# Fitting a minibinder to an NYN domain-containing protein

A surface that mixes leucine and methionine with acidic and basic side chains poses a chemical problem: a binder must cover the nonpolar groups without stranding polar ones away from water. The target here, an NYN domain-containing protein, presents such a surface to a helical minibinder of 65 residues. All structures and binding effects below are computed predictions, not laboratory measurements.

Target sequence: MMDNFSEFKFYRAFGSPISNGIHENLFIDGTRKPTHMPLDVHHIIDDWFMSKFNIKPRSSTVFVGTQLKSVESYAQSKGAVIKRICFPIGSKYIYSSKIHDLYSDYKLLIMSDGYADTRNIIPLLEESNYQITNHPELIPPDFLGEIMVYCNSFYLEDL

Starting binder: PSQSTVMRMYEARRKMHTHLYNAKYGPENRERYINGFLETLEAYAKEFGEDEAARIAKQIIDRVQ

Structure prediction before any mutation:
Amino acid sequence: MMDNFSEFKFYRAFGSPISNGIHENLFIDGTRKPTHMPLDVHHIIDDWFMSKFNIKPRSSTVFVGTQLKSVESYAQSKGAVIKRICFPIGSKYIYSSKIHDLYSDYKLLIMSDGYADTRNIIPLLEESNYQITNHPELIPPDFLGEIMVYCNSFYLEDL
Amino acid sequence: PSQSTVMRMYEARRKMHTHLYNAKYGPENRERYINGFLETLEAYAKEFGEDEAARIAKQIIDRVQ
């Protein structure tokens, strides 16, 4: 039995094989850069979350889902794996009751001319009903959206 | 288009995306979610135009795959 880890487990896809056991969150200090989202949009979003929750989730959190099927689309690359994951007691979980994937919803701001005015990002976030908890048991198990976990470490095991 | 119009378009698009996502990956009751998608799309087309509705429906369908 691992002391100090929550018994509530989630799922996360990894782009390549990764060992079981304890891993450090290498991005805890806010160093993760976006792969696909424009950098200015990334910063606007993280600044909004910082003002609301004192966390920059795009820069510093681990993204997970409640069910295997909610993360399967992220495991499409050669060598990708899905793991069961849990977090230390006291980790913080941020999620929206309305948004399943914030990058996907950002893309829904794109108009027929191919552009999204960045001034619409804050209104989108304000309407999203984001919430934070340190009690993973309160997250509905049938919730299919992304959960952003602020944590020092995480524990991985095979499905 | 004005910011309020953009946000109304976004909210309708989000609703359509959520319905299709639930039809594919959600709990049982696929027919209800497909009907919700189609109803939202019909209202969207009446308000924002059929060509725009076709464009966004294709984008959402492709994304949910």
């Amino acid at each position: 039995m691992m002391d100090n880890f929550s018994e509530f487990k989630f799922y996360r896809a990894f782009g390549s094989p990764i060992s079981n056991g304890i891993h450090e969150n290498l991005f805890i200090d806010g160093t993760r850069k976006p792969t696909h989202m424009p950098l200015d949009v990334h910063h606007i979003i993280d600044d909004w979350f910082m003002s609301k929750f004192n966390i920059k989730p795009r820069s510093s959190t681990v993204f997970v889902g409640t069910q295997l099927k909610s993360v399967e689309s992220y495991a499409q690359s050669k060598g990708a794996v899905i793991k069961r994951i849990c977090f230390p007691i006291g980790s913080k979980y941020i999620y929206s009751s309305k948004i399943h994937d914030l990058y996907s919803d950002y893309k829904l701001l794109i108009m027929s001319d191919g552009y999204a005015d960045t001034r619409n990002i804050i209104p989108l976030l304000e309407e999203s009903n984001y919430q934070i908890t340190n009690h993973p048991e309160l997250i509905p198990p049938d919730f299919l959206g992304e959960i952003m976990v602020y944590c020092n470490s995480f524990y991985l095991e095979d499905l | 288009p004005s910011q309020s119009t953009v946000m109304r378009m976004y909210e309708a698009r989000r609703k359509m995306h959520t319905h299709l996502y639930n039809a594919k990956y959600g709990p049982e009751n696929r027919e209800r979610y497909i009907n919700g998608f189609l109803e939202t799309l019909e209202a969207y087309a009446k308000e924002f135009g059929e060509d725009e509705a076709a464009r966004i429906a294709k984008q959402i369908i492709d994304r949910v795959q």

Each round makes one swap in the working design, the best binder so far, and is judged against it.

## Round 1: Y10L

Y10L, in binder helix 1, is predicted to diminish binding sharply. The tyrosine hydrogen-bonds to target D105 and rests against L108, L109 and L124. With leucine, the binder cannot be placed reliably. Leucine is nonpolar but shorter and has no hydroxyl, so the site may need both the ring and its polar tip.

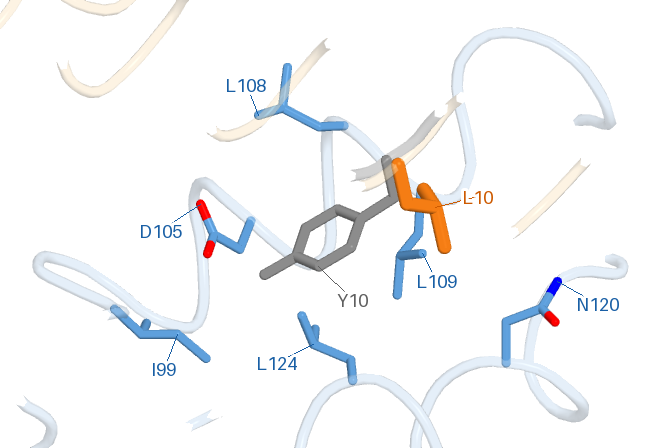
Y10L near target D105, L108, L109 and L124, with the old side chain gray, the new one orange and target residues blue. These views use one predicted model apiece and draw its polar contacts as dashes; the discussion ignores those that don't recur across predictions.

## Round 2: R14D

The calculation strongly disfavors R14D in helix 1. The arginine lies against target K98, another positive residue, so an acid might seem a better partner. Yet the variant yields no dependable bound structure, and the old contacts do not explain why.

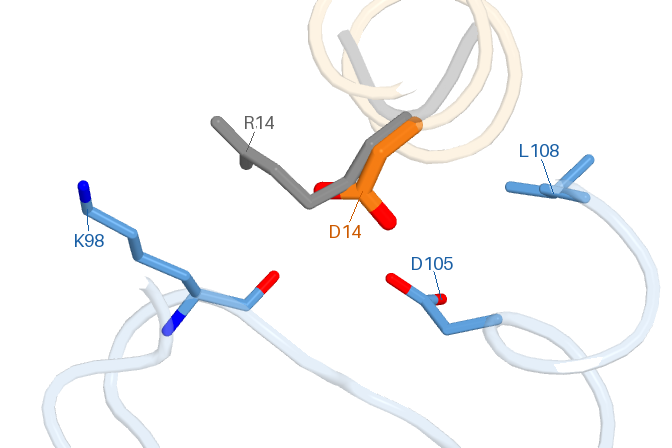
R14D, overlaid on the earlier design's pose, with target K98, D105 and L108.

## Round 3: E11R

E11R, also in helix 1, is predicted to boost binding greatly. Glutamate puts negative charge beside target E127, whereas arginine forms a salt bridge with it. Turning repulsion into attraction probably accounts for the gain, though binder Q3 and M7 also add contacts around target R119 and N120. The working design now carries R11.

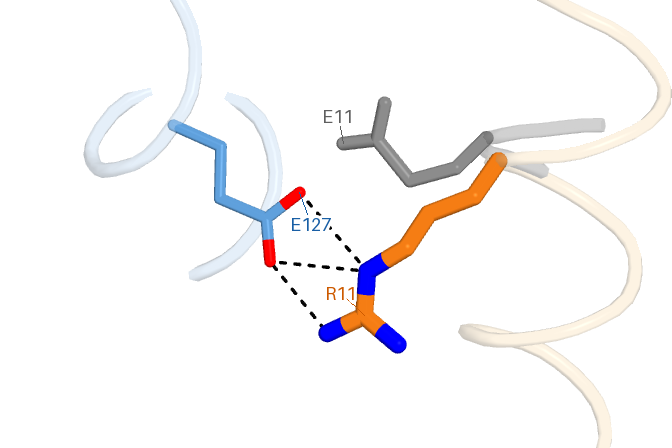
E11R beside target E127.

## Round 4: G26R

G26R, in the loop after helix 1, is favored by the calculation and is kept. Glycine only grazes target K69 and L144. Arginine lies against L144 and engages target D142 through a salt bridge and a hydrogen bond to its backbone. The gain could come from these contacts or simply from replacing a flexible glycine.

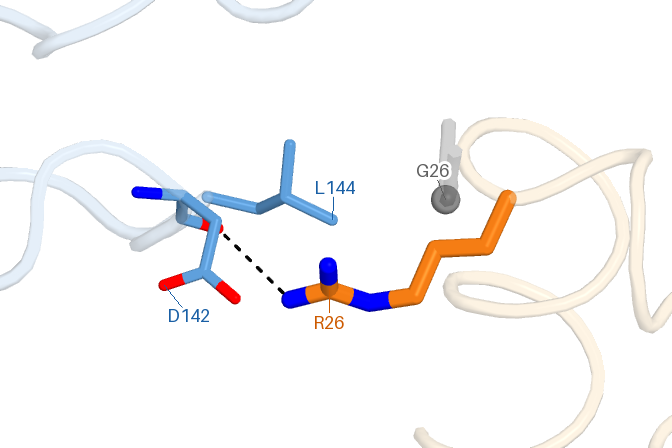
G26R with target D142 and L144.

## Round 5: Y25K

At the end of helix 1, Y25K is predicted to diminish binding greatly. Lysine still touches target L144 and hydrogen-bonds with K69, but loses the tyrosine's packing against K69. A neutral ring plausibly suits that target lysine better than another positive charge does.

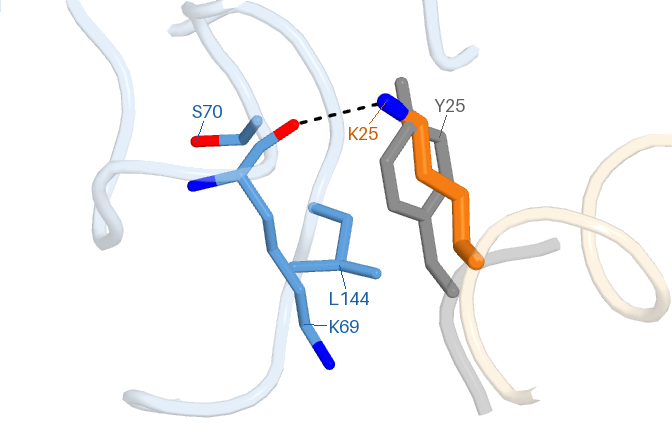
Y25K with target K69, S70 and L144.

## Round 6: Q3S

Q3S, near the start of helix 1, leaves predicted binding about the same. Serine preserves the hydrogen bonding to target N120 and the packing against R119, but drops the bond to the R119 backbone. A small polar residue appears sufficient, though the working design retains Q3.

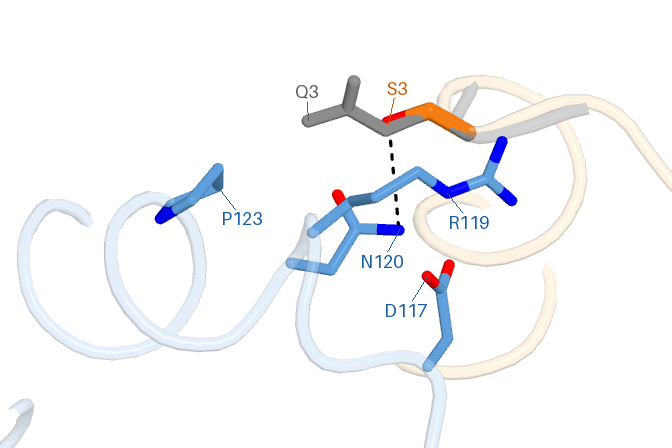
Q3S near target R119 and N120.

## Round 7: Y10K

Y10K is heavily disfavored by the calculation. Lysine could in principle pair with target D105, the tyrosine's hydrogen-bond partner, but no trustworthy complex emerges. A flexible, charged chain is probably a poor substitute for a ring among the target's leucines.

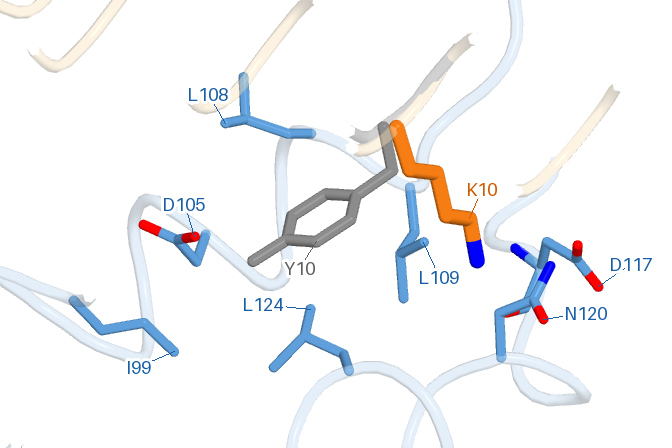
Y10K, overlaid on the earlier design's pose, with target D105, L108, L109 and L124.

## Round 8: R63M

In helix 3, R63M is predicted to boost binding. Arginine makes a salt bridge with target D101 and a hydrogen bond to S104, but sits close to the positive K107. Methionine gives up those bonds and nestles against S104, K107 and L108, while binder Q59 gains a hydrogen bond to the K107 backbone. Nonpolar packing and relief from repulsion seem to outweigh the losses, and M63 joins the working design.

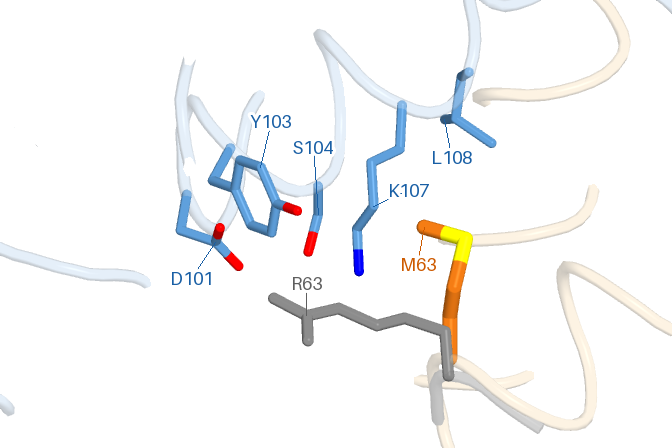
R63M with target D101, S104, K107 and L108.

## Round 9: R13Y

The helix 1 swap R13Y is strongly disfavored by the calculation. Arginine leans on target L108 and hydrogen-bonds to the backbone of L108 and I110. With tyrosine, the binder's placement becomes uncertain, perhaps because a phenol cannot match the spread of hydrogen-bond donors on arginine.

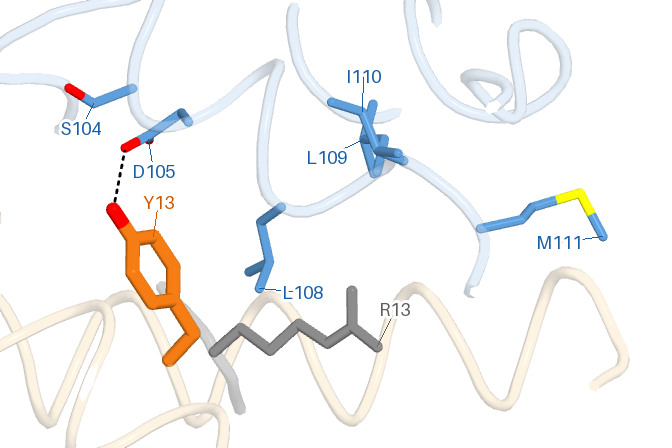
R13Y near target L108, L109 and I110.

## Round 10: R13T

R13T is predicted to diminish binding steeply as well. Threonine scarcely reaches target L108, and the bonds to the L108 and I110 backbone disappear. Since neither a bulky nor a small replacement serves, arginine's combination of reach and hydrogen bonding appears to matter.

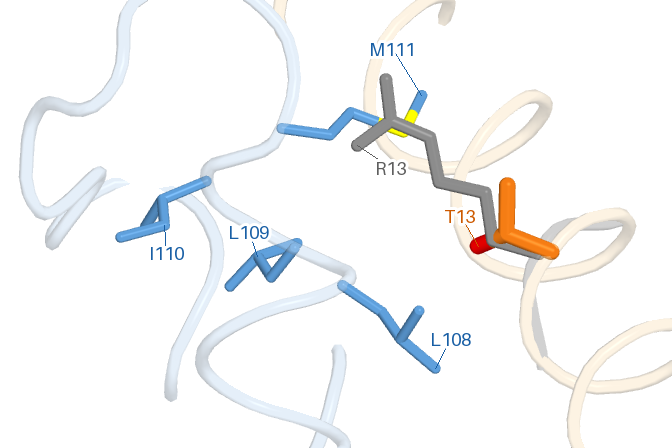
R13T with target L108, I110 and M111.

## Round 11: H17Q

Predicted binding is essentially unchanged by H17Q in helix 1. Both side chains touch target L108, and glutamine adds a hydrogen bond to D105. That bond may only repay the cost of taking the polar groups out of water. H17 stays.

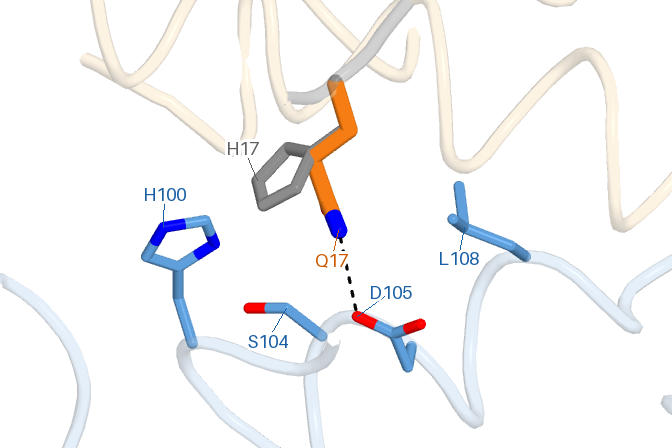
H17Q near target D105 and L108.

## Round 12: Y21I

The calculation has no clear preference for or against Y21I in helix 1. Isoleucine keeps the contact with target H100 and L144 but loses the hydrogen bond to the L144 backbone. Packing therefore seems to be this position's main contribution. Y21 is retained.

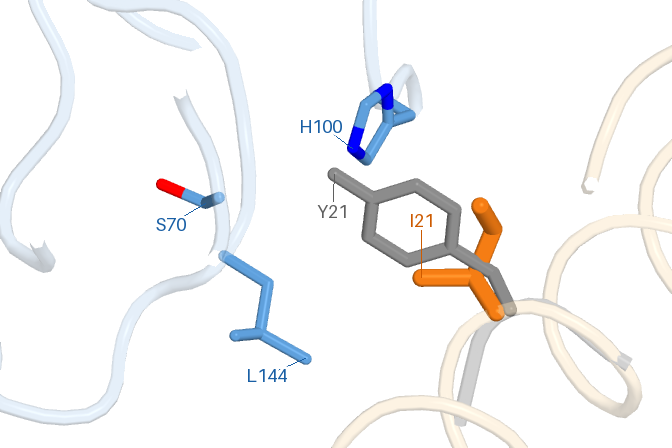
Y21I with target S70, H100 and L144.

## Round 13: T18N

T18N, in helix 1, makes little difference to predicted binding. Asparagine rests against target H100 as threonine does, and adds hydrogen bonds to H100 and the K98 backbone. The extra bonds bring no evident advantage, and T18 remains.

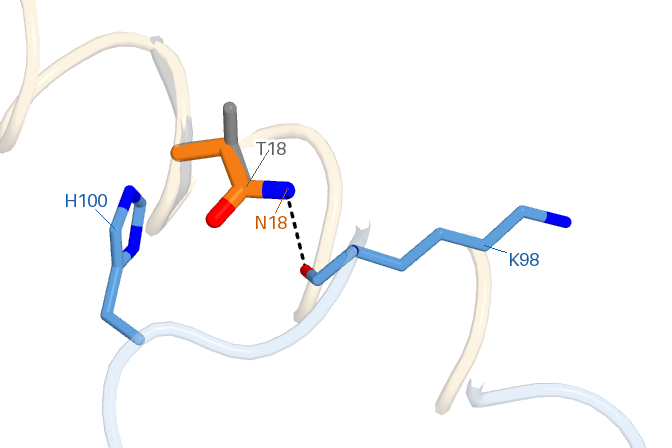
T18N beside target K98 and H100.

## Round 14: R26V

The loop swap R26V is about neutral in the calculation. Valine loses the interactions with target D142 and only brushes L144. This suggests that the gain in round 4 owes less to the salt bridge than to replacing glycine, possibly by stiffening the loop. The working design keeps R26.

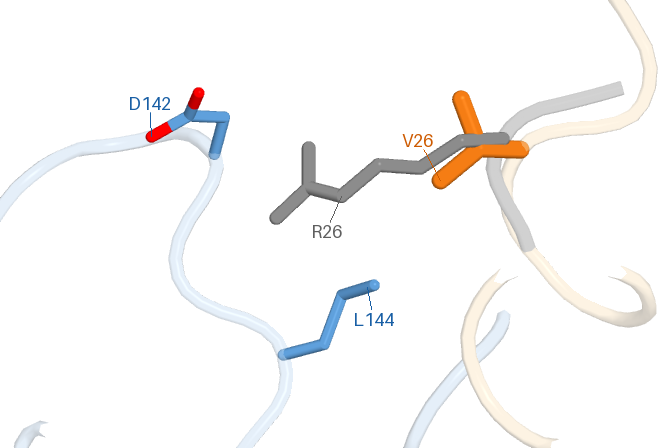
R26V with target D142 and L144.

## Round 15: M63L

Predicted binding holds steady with M63L. Leucine covers target S104, K107 and L108 just as methionine does, supporting the idea that an uncharged, nonpolar side chain is what counts here. M63 stays in place.

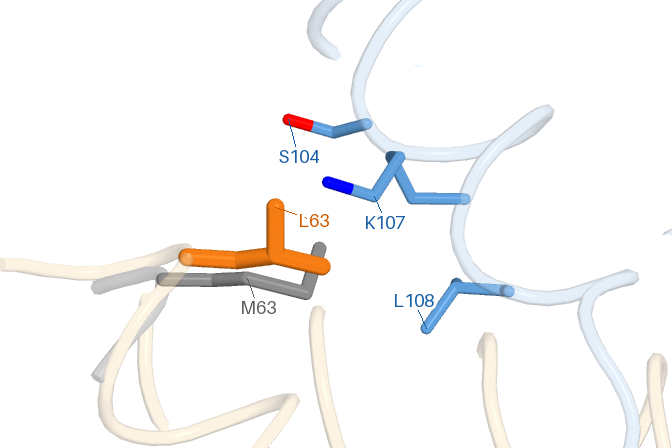
M63L with target S104, K107 and L108.

## Round 16: Y10N

Y10N is predicted to diminish binding severely. Asparagine still meets target L109 and L124 but loses L108 and the hydrogen bond to D105. Binder R14 forms a salt bridge with D105 instead, evidently without making up the loss. Polarity alone seems unable to replace the large ring.

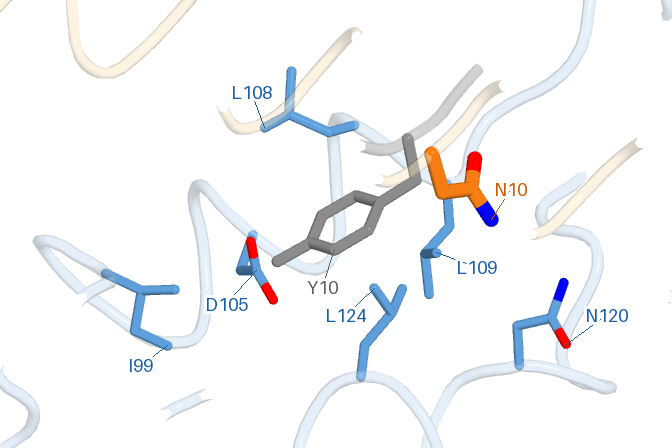
Y10N among target D105, L108, L109 and L124.

## Round 17: M7S

The calculation disfavors M7S in helix 1. Methionine lies against target P123, whereas serine makes only glancing contact with N120. Binder M9 also loses its contact with target M111. Reduced nonpolar coverage is the likely cost.

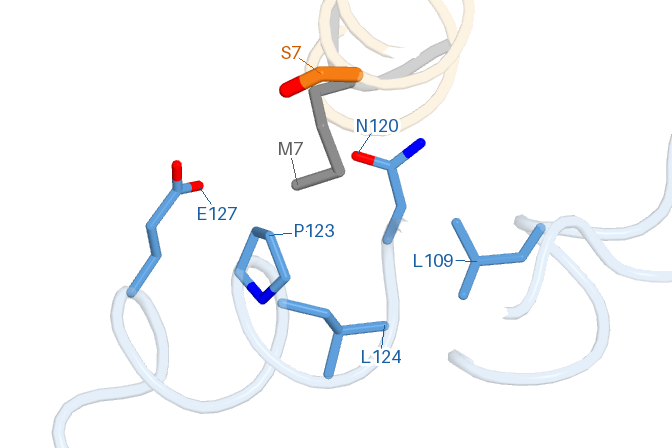
M7S near target N120, P123 and L124.

## Round 18: R14I

R14I is strongly disfavored by the calculation. Isoleucine removes the positive charge near target K98 and settles against D105, while binder Y10 shifts its contacts and loses its hydrogen bond to D105. Taken with R14D, this hints that arginine helps maintain the arrangement around Y10, although its own contacts do not show how.

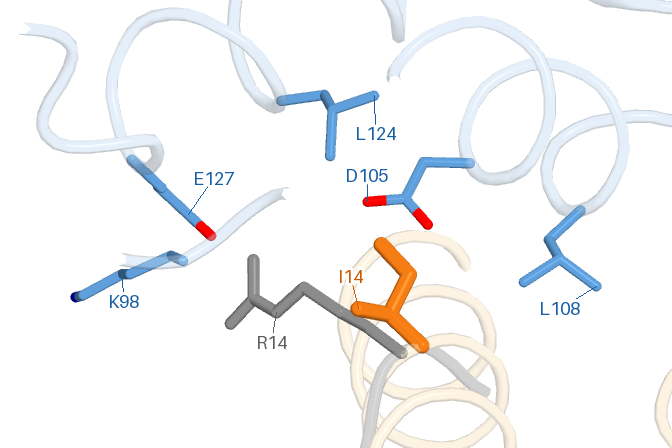
R14I with target K98, D105 and L108.

## E11R/G26R/R63M

The best design overall carries E11R/G26R/R63M, a combination predicted to boost binding greatly over the start, and its interface is modelled with confidence.

Final binder: PSQSTVMRMYRARRKMHTHLYNAKYRPENRERYINGFLETLEAYAKEFGEDEAARIAKQIIDMVQ

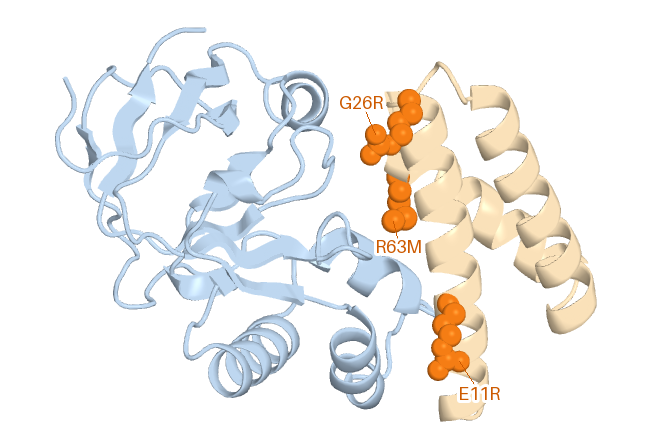
The final complex, with the target pale blue, the binder pale orange and the E11R/G26R/R63M side chains as orange spheres.

## What this target wants from a binder

The predictions favor an interface built on binder helix 1. Y10 spans target D105 and the neighboring leucines, R13 reaches the target backbone, and Y25 lies against target K69. R14 is also strongly preferred over the alternatives tried, despite its positive neighbor.

Around these, the calculation favors arginine at binder position 11, opposite target E127, and methionine over serine at 7. Position 63 suits methionine or leucine, while at 26 arginine beats glycine and valine does about as well. Binder positions 3, 17, 18 and 21 tolerate the swaps tested, and added hydrogen bonds at 17 and 18 bring no clear gain.

The predictions argue against replacing binder Y10, R13 or R14, and against placing like charges opposite the target at positions 11, 25 and 63.